Biochemist: The target is the T/G mismatch-specific endonuclease from Actinomycetes.

Its sequence is: MWMNRTELQETQTPPAMVASSAQVSERMSRLPRKDTTPELALRRLLFASGLRYRVHERVTGMPRRTVDISFTRVRVAVFVDGCFWHGCPDHGMTPKANRDWWSRKLDGNRSRDAETSAHLSALGWVVLRFWSHEEPDAMAESVKACVLSRRLALGLKPVRRARGLT

The starting minibinder is: MTYEEYYELRKKIALKEIKKFDEKLEELLKSKAPNKELLKKLDKLMDDLFDYVMENGVYGYADKEAEELFYKMFDFRFELLERIENE

Structure prediction before any mutation:
Amino acid sequence: MWMNRTELQETQTPPAMVASSAQVSERMSRLPRKDTTPELALRRLLFASGLRYRVHERVTGMPRRTVDISFTRVRVAVFVDGCFWHGCPDHGMTPKANRDWWSRKLDGNRSRDAETSAHLSALGWVVLRFWSHEEPDAMAESVKACVLSRRLALGLKPVRRARGLT
Amino acid sequence: MTYEEYYELRKKIALKEIKKFDEKLEELLKSKAPNKELLKKLDKLMDDLFDYVMENGVYGYADKEAEELFYKMFDFRFELLERIENE
């Protein structure tokens, strides 16, 4: 059983941390949202487990959307979402006077995330969404279980830790 | 460049951009324009900051600074709504 962000959102707490692969100063203000500190921690754990993946790949058919971590061969898409900006139930303390504006933004993000997830699912992808404040080890366990299950279902060979690479 | 140097560069860039939004907020705070016009400008500024954050990934670099700026904008928005109601 694959967990998605909707199932996970009710257990989340701290705010998101974000990282990007690009380092050119003027261009960072125009880069898509990419590497986060929690996302980077997750990626390191997945890599150490012998998994290989792509990062920030465009969603087929939705060129303005990207997948944070994708396992293309087994069609597993992973998103690590910032708590404040994606509506974590534990962090959204907005004054009542601004609830109308903030609710529209969070609803917009929720709709966008659902649309992207539904689109990927229609293309045969399994979509895993995590809050950026979740424990990286727990996120990695969920992703690894999903990927290995998909590999088994597709008759692919077991994953090994990097072949003599360190 | 080390990861720490890269992280600090990313943070510096994000803080610089957030500062520009803060400066625009200060201009609105000092403005004598009609309150309904200020509300529209503030809502636009809030939209633009939100889009910047979502498109450029400030998570982990300047989350707190962006959040603090939004709370300042929320406070001013609340004040504008009060002023408009009392007109």

Structural biologist: Every structure and binding outcome we discuss is computed, not measured.

Biochemist: Should the first round, G57K with G60H, be considered a downgrade from the starting design?

Structural biologist: No, a predicted upgrade. Neither glycine in this binder loop makes steady contact with the target. Lys57 now forms a salt bridge with target Asp68 and hydrogen-bonds to the backbone of Thr66. Binder His60 lies against target Glu39, Asp68 and Val80, hydrogen-bonding to Asp68. The pose shifts, and binder Tyr59 gains a hydrogen bond to target His86. The new side chains probably anchor the loop to an acidic patch, and both are carried forward.

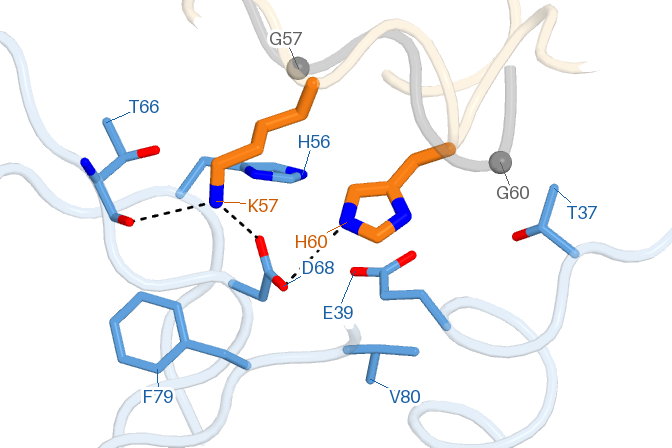
G57K and G60H near target Glu39, Thr66, Asp68 and Val80, with the old binder laid onto the new pose, old side chains gray, new ones orange and target residues blue. Here and below, any dashes link polar atoms that lie close in one sampled model; the text counts only contacts that most of the models share.

Biochemist: Summarise what N56H with L81E means for binding.

Structural biologist: Predicted binding is essentially unaltered. In binder helix 2, His56 grazes target Thr11 and Thr13, where asparagine has no lasting contact. In helix 3, leucine and glutamate alike only brush target Ala97, with glutamate also skimming Asn98. Both positions look peripheral, and neither change is kept.

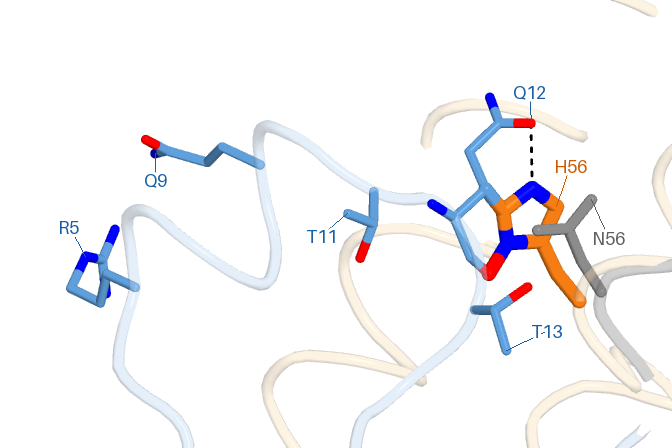
N56H near target Thr11, Gln12 and Thr13.

Biochemist: How is binding affected by F50Y with Y59D?

Structural biologist: Negatively, in the prediction. In binder helix 2, Tyr50 keeps most of phenylalanine's neighbours but exchanges target Asn109 for Trp101. In the binder loop, Asp59 still meets target Trp85 but loses tyrosine's packing and hydrogen bond with His86. The loop's hydrogen bonds to target Thr66 and Asp68 also go. A disturbed loop could explain the decline, though this round cannot separate the changes. Both are dropped.

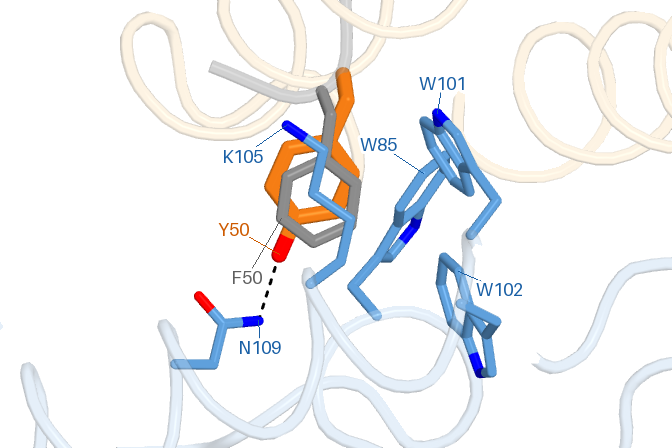
F50Y among target Trp85, Trp101, Trp102, Lys105 and Asn109.

Biochemist: Would Y52Q with Y61W bind better or worse than the best design so far?

Structural biologist: Worse, by prediction. Binder position 52, in helix 2, has no steady contact either way. Binder Trp61 presses more fully against target His56 than tyrosine does, but its loop neighbours lose the hydrogen bond to target Thr66 and packing against His86 and Val80. The bigger ring may pull the loop out of place. Neither change stays.

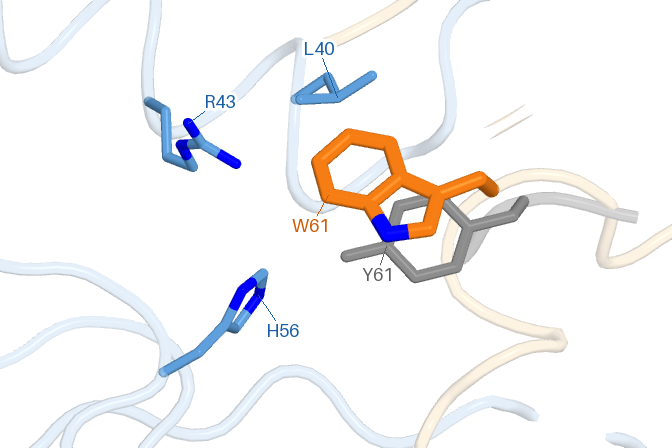
Y61W near target Leu40, Arg43 and His56.

Biochemist: Evaluate the effect of K20E with F50Y on affinity.

Structural biologist: There is no discernible effect on predicted affinity. Binder position 20, in helix 1, remains without a steady partner. Binder Tyr50 again exchanges target Asn109 for Trp101, and here hydrogen-bonds to the backbone of Lys105. Since tyrosine seems tolerated, Y59D becomes the likelier cause of the earlier decline. Neither change is adopted.

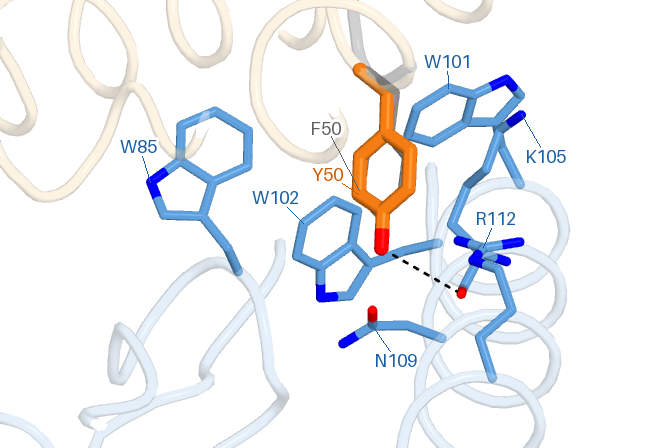
F50Y with target Trp85, Trp101, Trp102 and Lys105.

Biochemist: Is F21M with Y61L a downgrade from the best design so far?

Structural biologist: No, it is modelled as a lateral move. Neither residue at binder position 21, in helix 1, engages the target steadily. At loop position 61, a glancing contact with target His56 gives way to an equally faint one with Thr37, suggesting that this tyrosine contributes little. The design stays as it is.

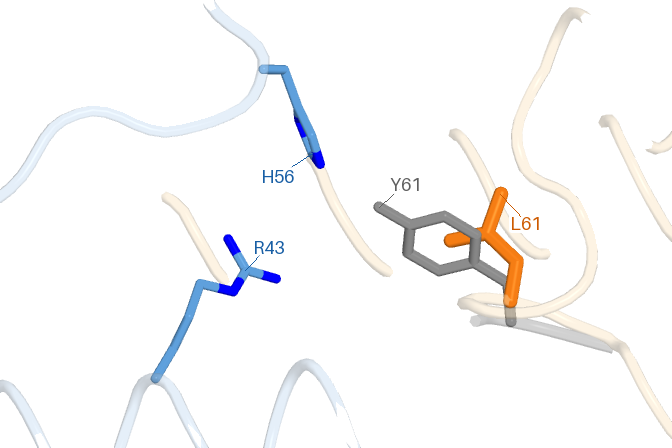
Y61L near target Arg43 and His56.

Biochemist: Sum up the consequence of E55D with Y71F.

Structural biologist: Computed binding is about the same. In binder helix 2, Asp55 forms salt bridges with target Arg64 and Arg112, whereas glutamate only skims Arg64. In helix 3, binder Phe71 retains contact with target Phe84 but loses Met93. Gains and losses may cancel, or the bridges may barely repay the cost of shedding water. Neither change is carried forward.

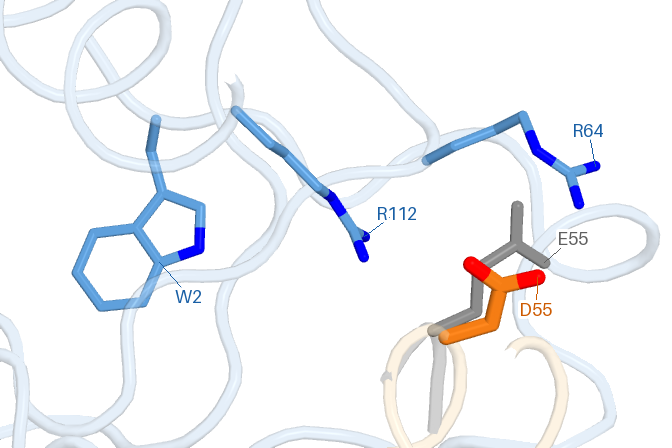
E55D near target Arg64 and Arg112.

Biochemist: How does Y3D affect binding?

Structural biologist: Positively, according to the prediction. Tyr3, in binder helix 1, rests against target Leu40 and Arg43 and hydrogen-bonds to the arginine. Aspartate replaces those contacts with a salt bridge to Arg43, and the pose shifts. This lone change earns the credit, plausibly because a carboxylate suits the positive arginine better than a neutral ring does. It is kept.

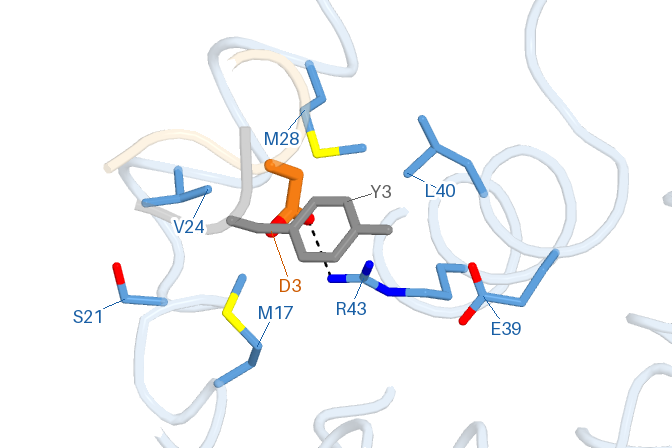
Y3D near target Glu39, Leu40 and Arg43.

Biochemist: Would D43E with D47S bind better or worse than that design?

Structural biologist: It is expected to bind better. Both sit in binder helix 2. The longer Glu43 settles against target Trp101, which aspartate hardly reaches. Binder Asp47 has a hydrogen bond to target Trp101 and a salt bridge with Lys105; serine simply hydrogen-bonds to that lysine. As the pose adjusts, binder Phe70 gains contact with target Phe84 and Trp102. The pair may let the aromatic surfaces fit more closely, and both go forward.

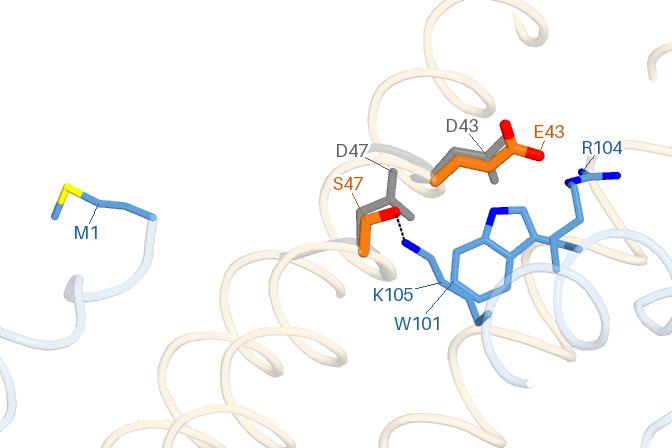
D43E and D47S near target Trp101, Arg104 and Lys105.

Biochemist: Assess what S47Y does to affinity.

Structural biologist: Predicted affinity decreases. In place of serine's hydrogen bond, binder Tyr47 lies against target Trp101, Trp102 and Lys105 and hydrogen-bonds to Trp101. But the pose moves: binder Phe70 loses target Trp101, and binder Arg77 loses its salt bridge with target Asp100. The bulky ring seems to make its contacts at the expense of helix 3, so serine stays.

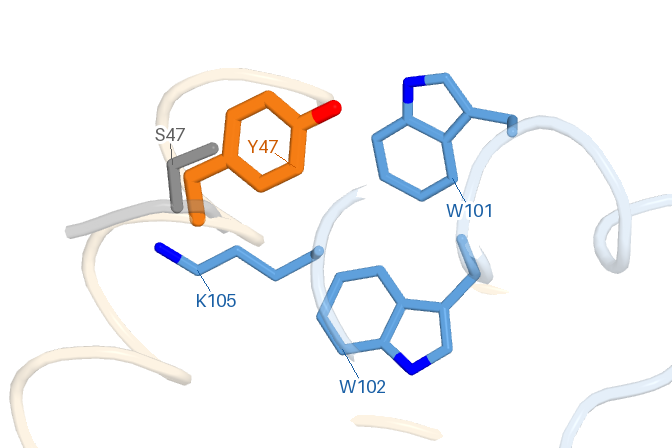
S47Y among target Trp101, Trp102 and Lys105.

Biochemist: Should we count K20R with R77K as a downgrade?

Structural biologist: Yes, a predicted downgrade. Binder position 20 still has no steady contact. Arg77, in binder helix 3, hydrogen-bonds to target Asn98, pairs with Asp100 and leans on Trp101, while lysine merely rests against Asn98. The charge is conserved, so arginine's reach and flat, hydrogen-bonding tip are probably what matter. Both changes are set aside.

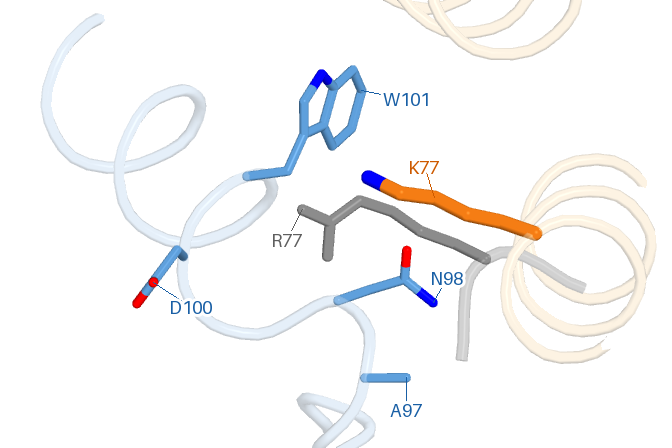
R77K near target Ala97, Asn98, Asp100 and Trp101.

Biochemist: What is the binding consequence of K24R with Y59L?

Structural biologist: Reduced binding is predicted. Binder position 24, in helix 1, has no stable partner before or after. Binder Tyr59 fits against target Gly82, Trp85 and His86 and hydrogen-bonds to the histidine; leucine only grazes that surface, without the bond. Together with the Y59D round, this suggests the site prefers a ring with a polar tip. Neither change is retained.

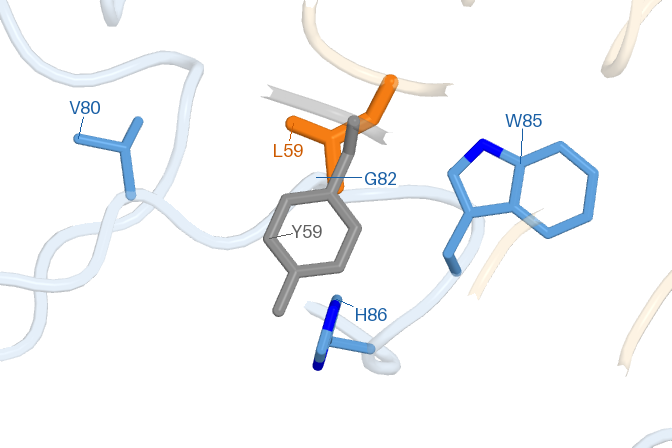
Y59L near target Val80, Gly82, Trp85 and His86.

Biochemist: How is binding affected by M54I with F70M?

Structural biologist: Favorably, as modelled. In binder helix 2, Ile54 keeps target His86 and Asn109 and trades Trp85 for Arg112. In helix 3, binder Met70 keeps target Phe84, Trp85 and Trp102 but gives up Trp101. The pose shifts, and the gains include a salt bridge from binder Asp51 to target Lys105. Reshaped hydrophobic side chains may seat the helices better, though neither change can be credited alone. Both are kept.

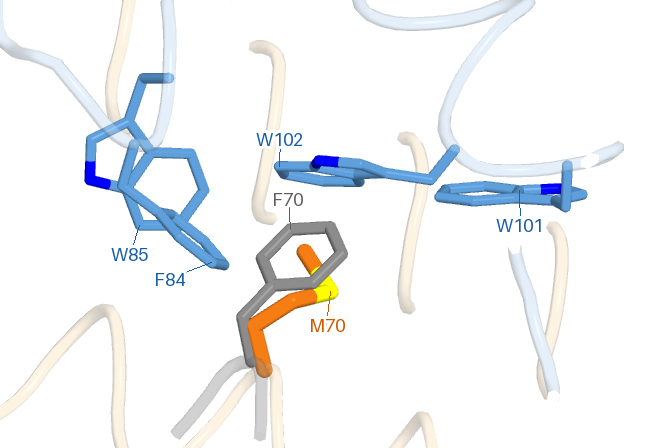
F70M among target Phe84, Trp85, Trp101 and Trp102.

Biochemist: Would E4Y with Y6L bind better or worse than the best design so far?

Structural biologist: Neither; the prediction is about the same. In binder helix 1, position 4 loses a faint contact with target Arg30, and position 6 comes off target His56. Binder Tyr7 also loses hydrogen bonds to target Glu39 and Arg43. Binder Arg10 moves against that histidine, but the contacts do not fully explain why the losses cost so little. Neither change is taken up.

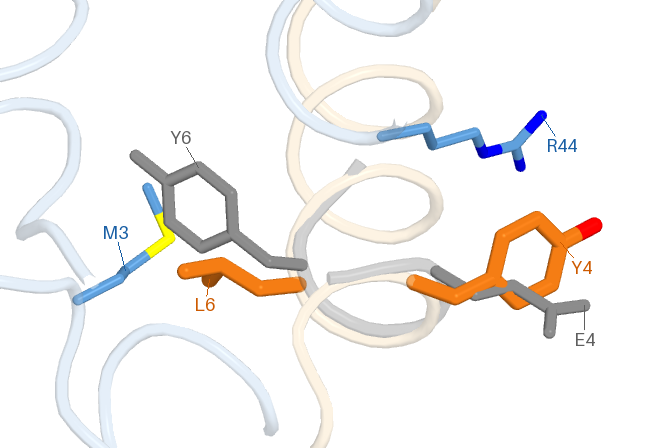
E4Y and Y6L with target Met3 and Arg44, the old binder laid onto the new pose.

Biochemist: Evaluate the effect of K24I on affinity.

Structural biologist: No clear effect is predicted. Neither lysine nor isoleucine at this helix 1 position contacts the target steadily. The shifted pose brings other parts of the helix against target Pro14, Met17 and Val24, without apparent benefit. Lysine stays.

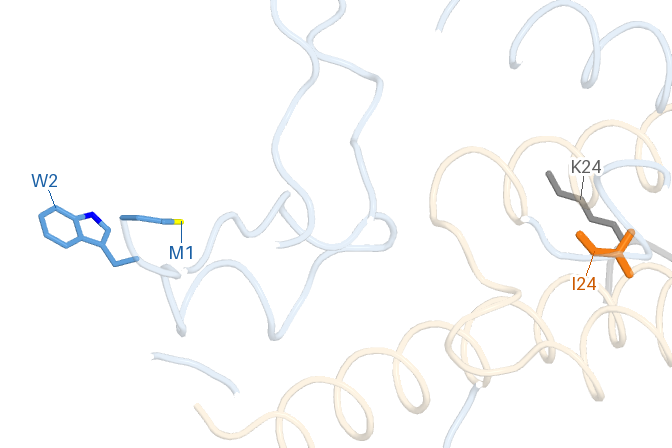
K24I with target Met1 and Trp2.

Biochemist: Which design is best overall?

Structural biologist: The one carrying Y3D, D43E, D47S, M54I, G57K, G60H and F70M. It is predicted to be far better than the start, with a confidently modelled interface.

Its sequence is: MTDEEYYELRKKIALKEIKKFDEKLEELLKSKAPNKELLKKLEKLMSDLFDYVIENKVYHYADKEAEELMYKMFDFRFELLERIENE

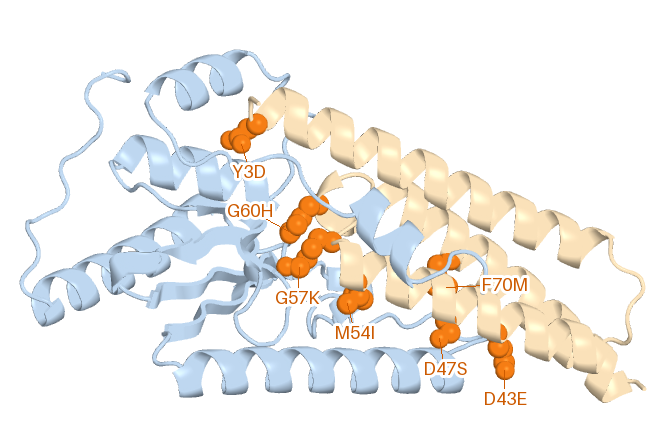
The whole final complex, with the target pale blue, the binder pale orange and side chains that differ from the start as orange spheres.

Biochemist: So what does this target want from a binder?

Structural biologist: The predictions favor hydrophobic cover for target Phe84, Trp85, Trp101 and Trp102, supplied by binder residues such as Phe50, Met70 and Phe74, with Ile54 alongside. Nearby, they favor binder Glu43 against target Trp101, paired with a small, polar Ser47 beside target Lys105. In the binder loop, they favor hydrogen-bond donors, Lys57 and His60, facing target Asp68, and tyrosine at 59 against target His86. They also prefer an acidic residue at binder position 3 opposite target Arg43, and arginine at 77 beside target Asn98 and Trp101.

They disfavor a bulky tyrosine at binder position 47 and, less certainly because those changes come in pairs, tryptophan at 61, lysine at 77, and aspartate or leucine at 59. An added contact seems worth little if it displaces the ones around it.